Side-chain changes in a nanobody against a Listeriaceae DUF669 protein

The target was a DUF669 domain-containing protein from Listeriaceae: MYNVDTTKGLNQRVEAGTYEVFINNMSEEALPSGKEFISVDILIRNDVQQPFQDRQFKERLWMKKDGTGYVLALLGSIKKAFGNEGEFNYPSFAEMREDFLRKPFQVKIDWATTKNEATGKEYTNLNFLEVNPTTLSALNHQFTAKQQPREPLNITDNDLPF

The starting binder was this nanobody, numbered sequentially along its chain: QVQLVETGGGLVQPGGSLRLSCTASGYLFSLYAMNWVRQAPGKGLEWLSGIEPGDDDTYYVDSVKGRFTISRDNAKNTLYLQMNSLQPDDTAVYFCARGPYFSEDVDYFAYWGQGTQVTVSS

The two are predicted to dock like this:
């Protein structure tokens, strides 16, 4: 039996809306230019009645202009949505990542479009309108093989991004 | 739904000071870099200053360093620009603006206020 779902053919972009989500992966990356960022992969959970279940969208947490660290304000809002207040310090990227993975929260998002005047090229970027506590704290999301985090490979320290 | 509203403009003599405010609504103000941009009569948009979220690191175009101070109050969803030692060539409409991330390139700003007029004249 073959299943054709019109939402699976989309350009990996979900529509504006409010979603119950969790972070499925975080990784340190760089553009070819050397500009560094943390990629945050946010997955729409399938154990809540909502559109775009199983779809993923990404947010980039850019290195600050002066190079002193990443802009982590979004993770601060997410940590607050978990029910935690205050300042949290992590000795490594790996420890920070583990504190955020697979914990549910709610976001309201839309998309902002800008245009480069010199080239005329348009850019569409994710815009967070709200970050809230989840309405369903138990995470019973059914993972597919494609969504599996690299947990078995991350057990070997040789593949860590640091 | 996202709304930015500037206030605090007006007429001031050379050497004077003004403080501009920009009140934001409809988004999580604390997550985003915020910027001040001006447009002098007959000129293009000029990025002046920006403030990063979180640590509140600030940046300025050279022509305003030491005279203008950007700041923010996340509890009030308000961005500020303190402008000192104003000169006639500071006469412009002043906008607050933001895009999805910090940038000095105004072409990346998706949300703009309507602007507030600052006139420096004797």
């Amino acid at each position: 039996m073959y299943n054709v779902d019109t939402t699976k053919g989309l350009n990996q972009r979900v529509e504006a809306g409010t979603y119950e989500v969790f972070i499925n992966n975080m990784s340190e990356e760089a553009l070819p230019s050397g500009k560094e960022f943390i990629s945050v992969d946010i997955l729409i959970r399938n154990d809540v009645q909502q559109p775009f279940q199983d779809r993923q969208f990404k947010e980039r947490l850019w290195m600050k202009k002066d190079g002193t660290g990443y802009v982590l304000a979004l993770l601060g809002s997410i940590k607050k949505a978990f029910g935690n207040e205050g300042e949290f310090n992590y000795p490594s990227f790996a420890e920070m990542r583990e504190d955020f993975l697979r914990k549910p929260f709610q976001v309201k998002i839309d998309w902002a479009t800008t245009k480069n005047e010199a080239t005329g090229k348009e850019y569409t970027n994710l815009n967070f309108l709200e970050v809230n506590p989840t309405t369903l704290s138990a995470l019973n999301h059914q993972f597919t093989a494609k969504q599996q985090p690299r947990e078995p490979l991350n057990i070997t320290d040789n593949d860590l991004p640091f | 739904q996202v709304q930015l509203v500037e206030t605090g403009g007006g007429l001031v003599q050379p050497g004077g000071s003004l403080r501009l405010s920009c009140t934001a609504s409809g988004y999580l103000f604390s997550l985003y870099a915020m910027n001040w941009v001006r447009q002098a009569p007959g000129k293009g948009l000029e990025w002046l200053s920006g403030i990063e979220p979180g640590d509140d690191d600030t940046y300025y175009v050279d022509s305003v360093k030491g005279r203008f101070t950007i700041s923010r109050d996340n509890a009030k969803n308000t961005l500020y620009l303190q402008m000192n030692s104003l000169q006639p060539d500071d006469t412009a409409v002043y906008f607050c603006a933001r895009g999805p991330y910090f940038s000095e390139d105004v072409d990346y700003f998706a949300y703009w206020g309507q602007g507030t007029q600052v006139t420096v004249s004797s």

All structures and effects on binding described here were computed rather than measured.

The first variant changed the binder's tyrosine 27 to leucine and tyrosine 32 to histidine, both in CDR1. Tyr27 had grazed target Phe128 and Leu129, while Tyr32 had rested against Phe128 and hydrogen-bonded to its backbone and to target Asn127. Predicted binding was far weaker, and the starting design remained the incumbent. The model found no reliable placement for the nanobody. Losing Tyr32's bonds may have been responsible, but neither change was tried alone.

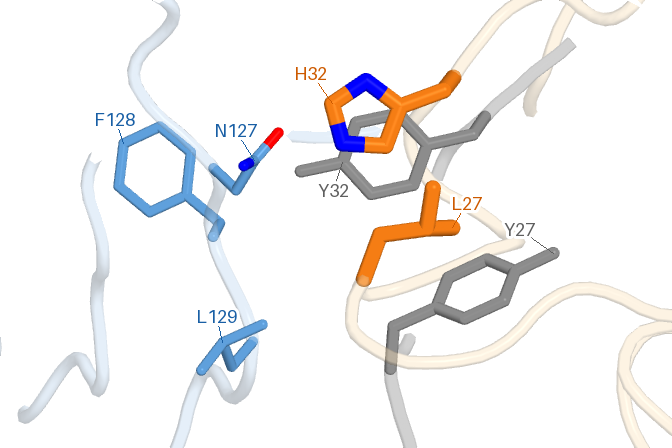
Tyrosine 27 to leucine and tyrosine 32 to histidine, with old side chains gray, new ones orange, and target Asn127, Phe128 and Leu129 blue. Throughout, dashed lines are the polar contacts of just the one model drawn; a bond that most other predictions lack is treated as absent in the text.

In CDR3, proline 100 to glutamine was paired with tyrosine 108 to glutamate. Pro100 had lain against target Asn125, and Tyr108 against target Tyr123. Predicted binding was stronger, and this variant became the incumbent. Gln100 still met Asn125, while Glu108 only brushed Tyr123. The nanobody shifted, bringing its Tyr27, Leu28 and Glu52 against target Asn127, Phe128 and Lys64, respectively, although Tyr32 lost its bond to the target backbone. The gain may have come from this repositioning.

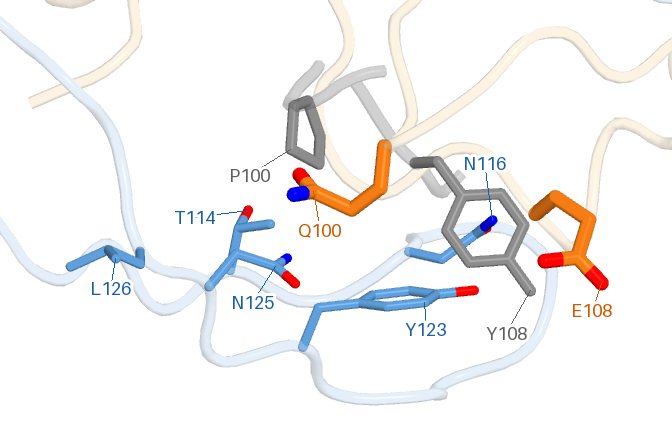
Proline 100 to glutamine and tyrosine 108 to glutamate, with target Tyr123 and Asn125.

Next came arginine 98 to glutamine in CDR3, where Arg98 had hydrogen-bonded to target Asn127. By the model, this variant was far less likely to bind, and it was dropped. No dependable complex emerged. Glutamine can also form hydrogen bonds, so arginine's reach or charge probably mattered.

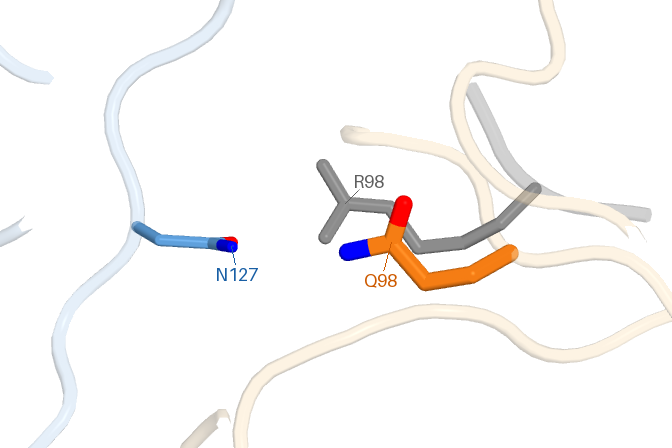
Arginine 98 to glutamine, with target Asn127.

Another variant combined tyrosine 59 to leucine in CDR2 with phenylalanine 109 to leucine in CDR3. Tyr59 had leaned on target Lys65, and the backbone of Phe109 had hydrogen-bonded to target Asn116. Predicted binding was about the same, so the incumbent stayed. Neither leucine held a steady contact, but new CDR1 contacts with target Asn127 and Phe128 may have offset the losses.

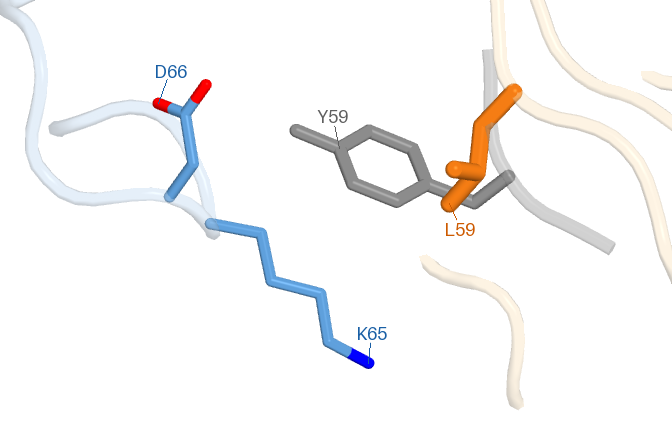
Tyrosine 59 to leucine, with target Lys65 and Asp66.

Leucine 31 to phenylalanine in CDR1 was tried with glycine 54 to glutamate in CDR2. Leu31 had sat against Ala73 and Leu74 on a target helix, and Gly54 had lacked a consistent partner. The model rated this variant more likely to bind, and both changes were carried forward. Phe31 kept the helix contacts, while Glu54 met target Val71 and hydrogen-bonded to the backbone of Leu72 and Ala73. A carboxylate suits the exposed amides near the start of a helix, a plausible benefit, though the larger ring at 31 could also have contributed.

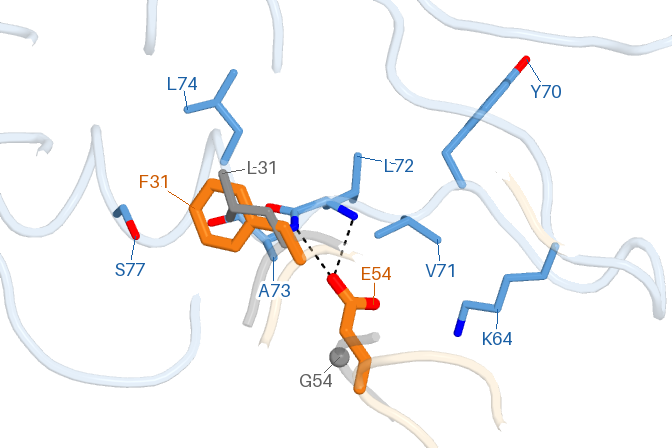
Leucine 31 to phenylalanine and glycine 54 to glutamate, with target Val71, Leu72, Ala73 and Leu74.

The next variant changed serine 30 to lysine in CDR1 and glutamate 54 to tyrosine in CDR2. Ser30 had skimmed target Ala73, and Glu54 had held the backbone at the start of that helix. Predicted binding was much weaker, and the incumbent stood. Lys30 scarcely reached target Ala73 and Ser77. Tyr54 lay against Ala73 without the hydrogen bonds, a likely cost, although the lysine may have shared the blame.

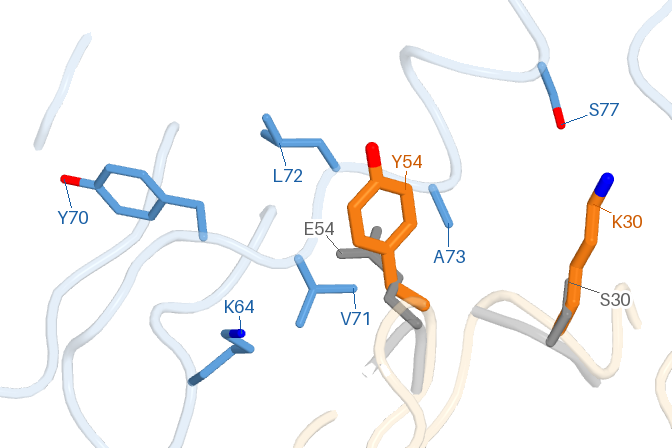
Serine 30 to lysine and glutamate 54 to tyrosine, with target Val71, Leu72, Ala73 and Ser77.

Phenylalanine 109 to leucine was then tried alone. This binder residue had bonded to target Asn116 through its backbone. Predicted binding was essentially unchanged, and the change was not kept. Leu109 made the same bond, suggesting that the ring added little.

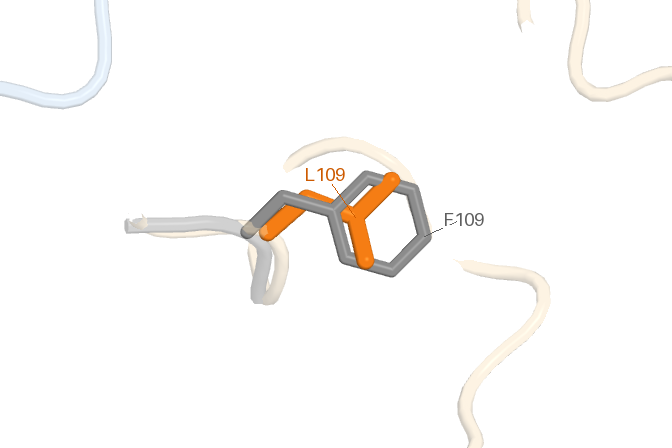
Phenylalanine 109 to leucine, with no target residue near enough to draw.

In CDR2, glutamate 52 to aspartate accompanied glutamate 54 to phenylalanine. Glu52 had pressed against target Lys64 and hydrogen-bonded to the backbone of Lys65, while Glu54 had engaged target Val71 through Ala73. The variant was far less likely to bind, by the model, and was set aside. Its placement was uncertain. Aspartate may have been too short, and a phenyl ring could not replace a carboxylate's hydrogen bonds.

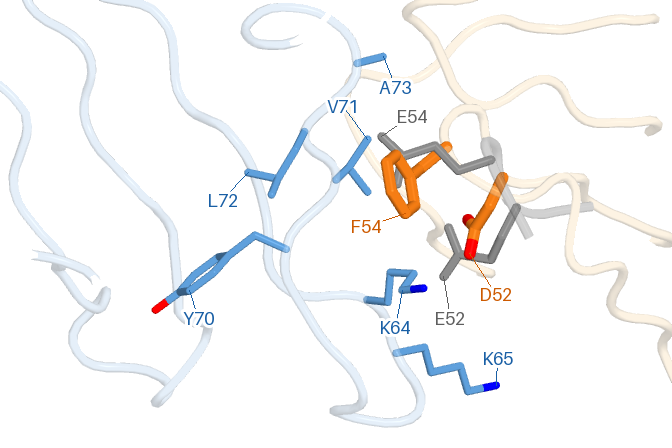
Glutamate 52 to aspartate and glutamate 54 to phenylalanine, with target Lys64, Lys65, Leu72 and Ala73.

Glutamate 54 to phenylalanine was also paired with glutamine 100 to proline. The binder's Glu54 had bonded to the backbone of target Leu72 and Ala73, and Gln100 had touched target Asn125. The pair gave far weaker predicted binding and was discarded. No trustworthy arrangement was found. Since the starting design had accommodated Pro100, suspicion fell more on Phe54, without proof.

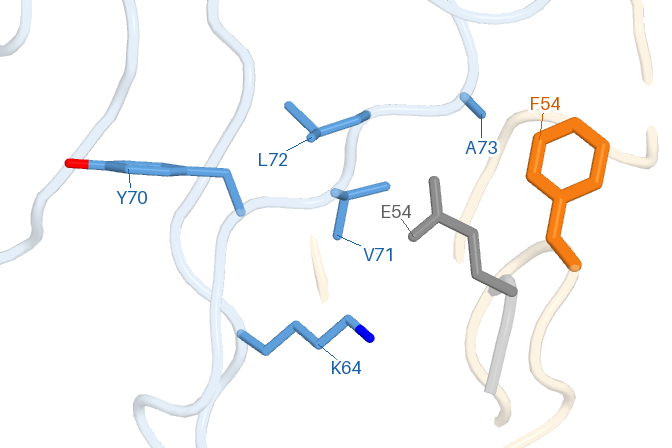
Glutamate 54 to phenylalanine, with target Val71, Leu72 and Ala73.

Back in CDR1, a variant changed tyrosine 27 to methionine and leucine 28 to histidine. Tyr27 had rested on target Asn127, while Leu28 had contacted target Phe128 and Leu129 and shared a backbone-to-backbone hydrogen bond with Phe128. Predicted binding was weaker, leaving the incumbent in place. Both new residues made only glancing contact with that strand, and binder Arg98 lost its bond to Asn127, suggesting a looser fit.

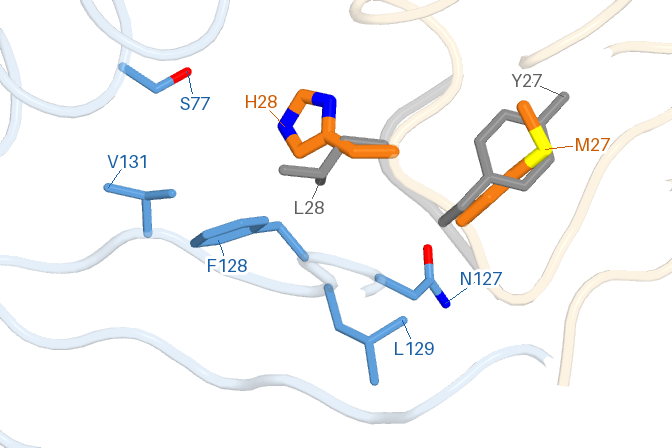
Tyrosine 27 to methionine and leucine 28 to histidine, with target Asn127, Phe128 and Leu129.

Phenylalanine 31 to methionine came with arginine 98 to glutamine. The binder's Phe31 had covered target Ala73 and Leu74, and its Arg98 had bonded to target Asn127. The model judged binding far less likely, and neither change was kept. It could not settle on a complex. Gln98 alone had done the same earlier, so little could be inferred about methionine.

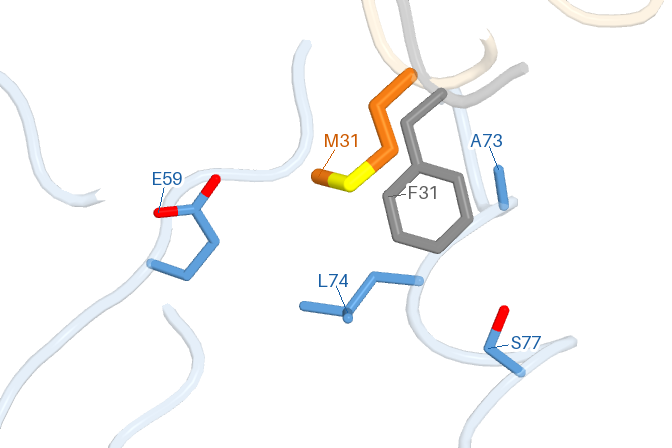
Phenylalanine 31 to methionine, with target Ala73, Leu74 and Ser77.

Leucine 28 to isoleucine followed, at the CDR1 position that had lain along target Phe128 and Leu129. Predicted binding became stronger, making this the incumbent. Ile28 preserved those contacts and the backbone bond and added target Glu130, while binder Phe31 gained target Ser77 and Phe128. Isoleucine branches close to the backbone and favors extended conformations, which may have suited pairing with the target strand.

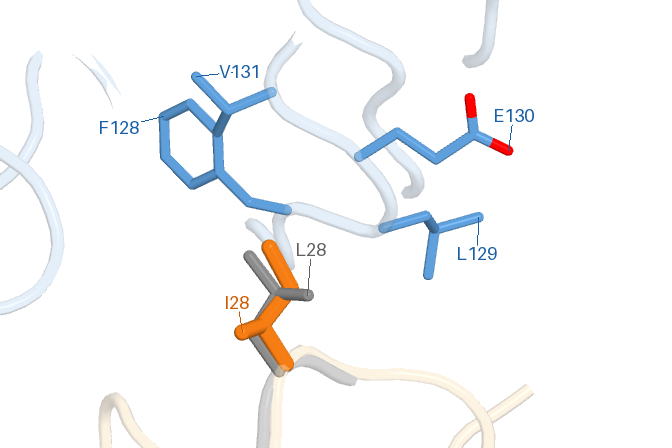
Leucine 28 to isoleucine, with target Phe128, Leu129 and Glu130.

Isoleucine 28 to leucine was then combined with glutamate 52 to asparagine. The binder's Ile28 had spanned target Phe128 through Glu130, and its Glu52 had engaged target Lys64 and Lys65. Predicted binding was far weaker, so the incumbent held. No reliable contacts could be assigned. Only Asn52 distinguished this variant from the previous incumbent, which suggested that glutamate's length, and perhaps its charge, mattered beside the lysines.

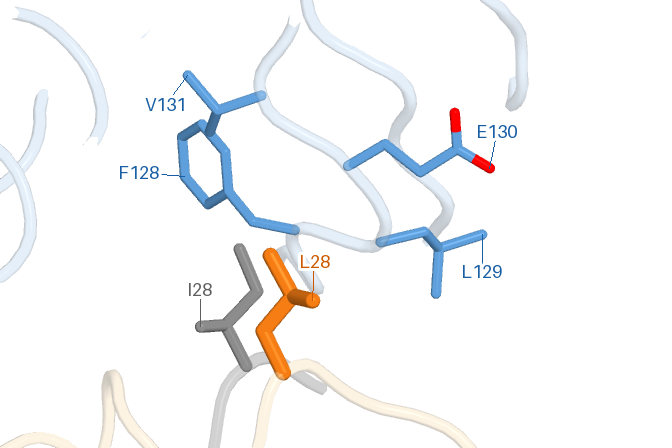
Isoleucine 28 to leucine, with target Phe128, Leu129 and Glu130.

Another variant changed only isoleucine 28 to histidine, replacing the binder side chain that had fitted against target Phe128, Leu129 and Glu130. By the model, it was much less likely to bind, and it was dropped. His28 retained the backbone bond but lost the side-chain packing, so that bond alone was apparently insufficient.

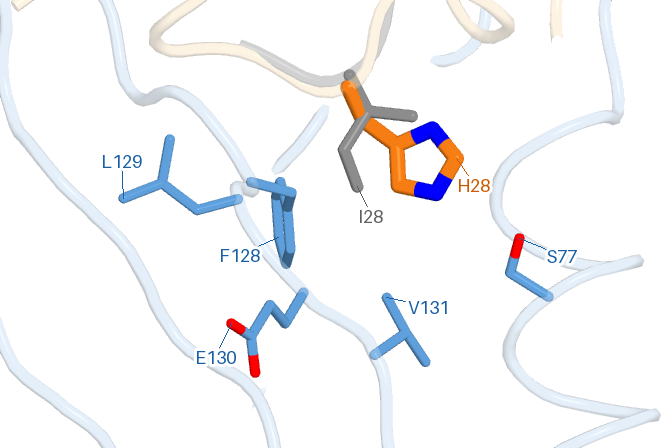
Isoleucine 28 to histidine, with target Ser77, Phe128, Leu129 and Glu130.

In CDR3, phenylalanine 109 to valine was paired with alanine 110 to phenylalanine. In the incumbent, Phe109 had only grazed target Tyr123, while Ala110 had sat against it. Predicted binding stayed about level, and the incumbent remained. Val109 had no lasting contact, Phe110 still met Tyr123, and binder Tyr111 gained a bond to the backbone of target Ala112. These positions seemed tolerant of changes in size.

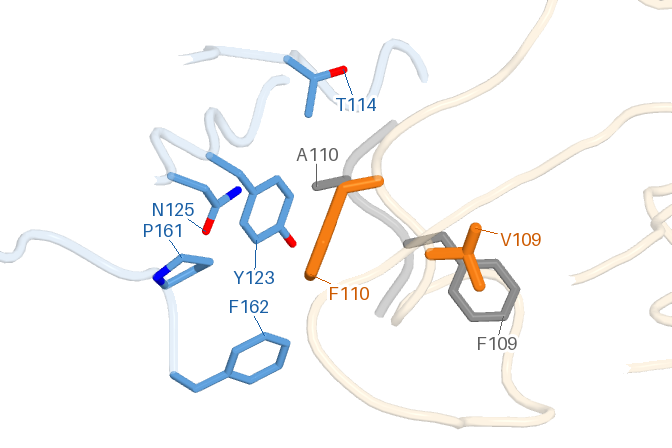
Phenylalanine 109 to valine and alanine 110 to phenylalanine, with target Thr114, Tyr123 and Asn125.

The best design overall carried leucine 28 to isoleucine, leucine 31 to phenylalanine, glycine 54 to glutamate, proline 100 to glutamine and tyrosine 108 to glutamate. Its predicted binding was far stronger than the starting design's, and its interface was modelled with confidence.

Its sequence was: QVQLVETGGGLVQPGGSLRLSCTASGYIFSFYAMNWVRQAPGKGLEWLSGIEPEDDDTYYVDSVKGRFTISRDNAKNTLYLQMNSLQPDDTAVYFCARGQYFSEDVDEFAYWGQGTQVTVSS

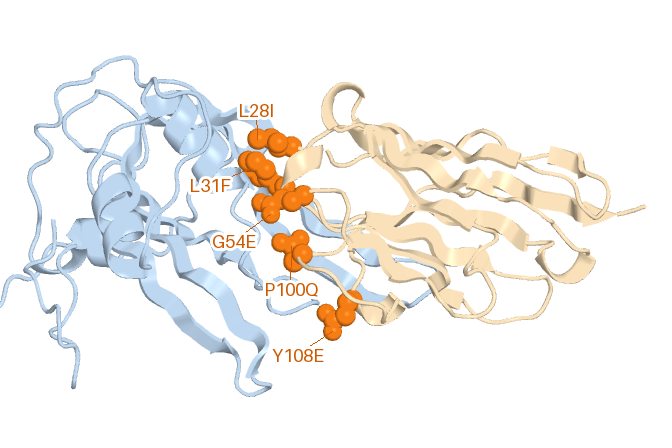
The whole final complex, with the target pale blue, the binder pale orange and side chains that differ from the start as orange spheres.

The predictions favored a binder with a branched aliphatic residue at 28, preferably isoleucine, along target Phe128 to Glu130, and a hydrophobic residue such as phenylalanine at 31 against the helix. They favored glutamate at 52 beside target Lys64 and Lys65, glutamate at 54 by the backbone of target Leu72, and arginine at 98 reaching target Asn127. Support for Phe31 and Glu54, as for Gln100 and Glu108, came only from paired changes. The binder's Tyr101, Phe102, Glu104 and Tyr111 also formed part of the interface but were never varied, while positions 59, 109 and 110 tolerated the changes tried. The predictions argued against histidine at 28, shorter side chains at 52 or 98 and, less conclusively, aromatic rings at 54 or replacing the CDR1 tyrosines.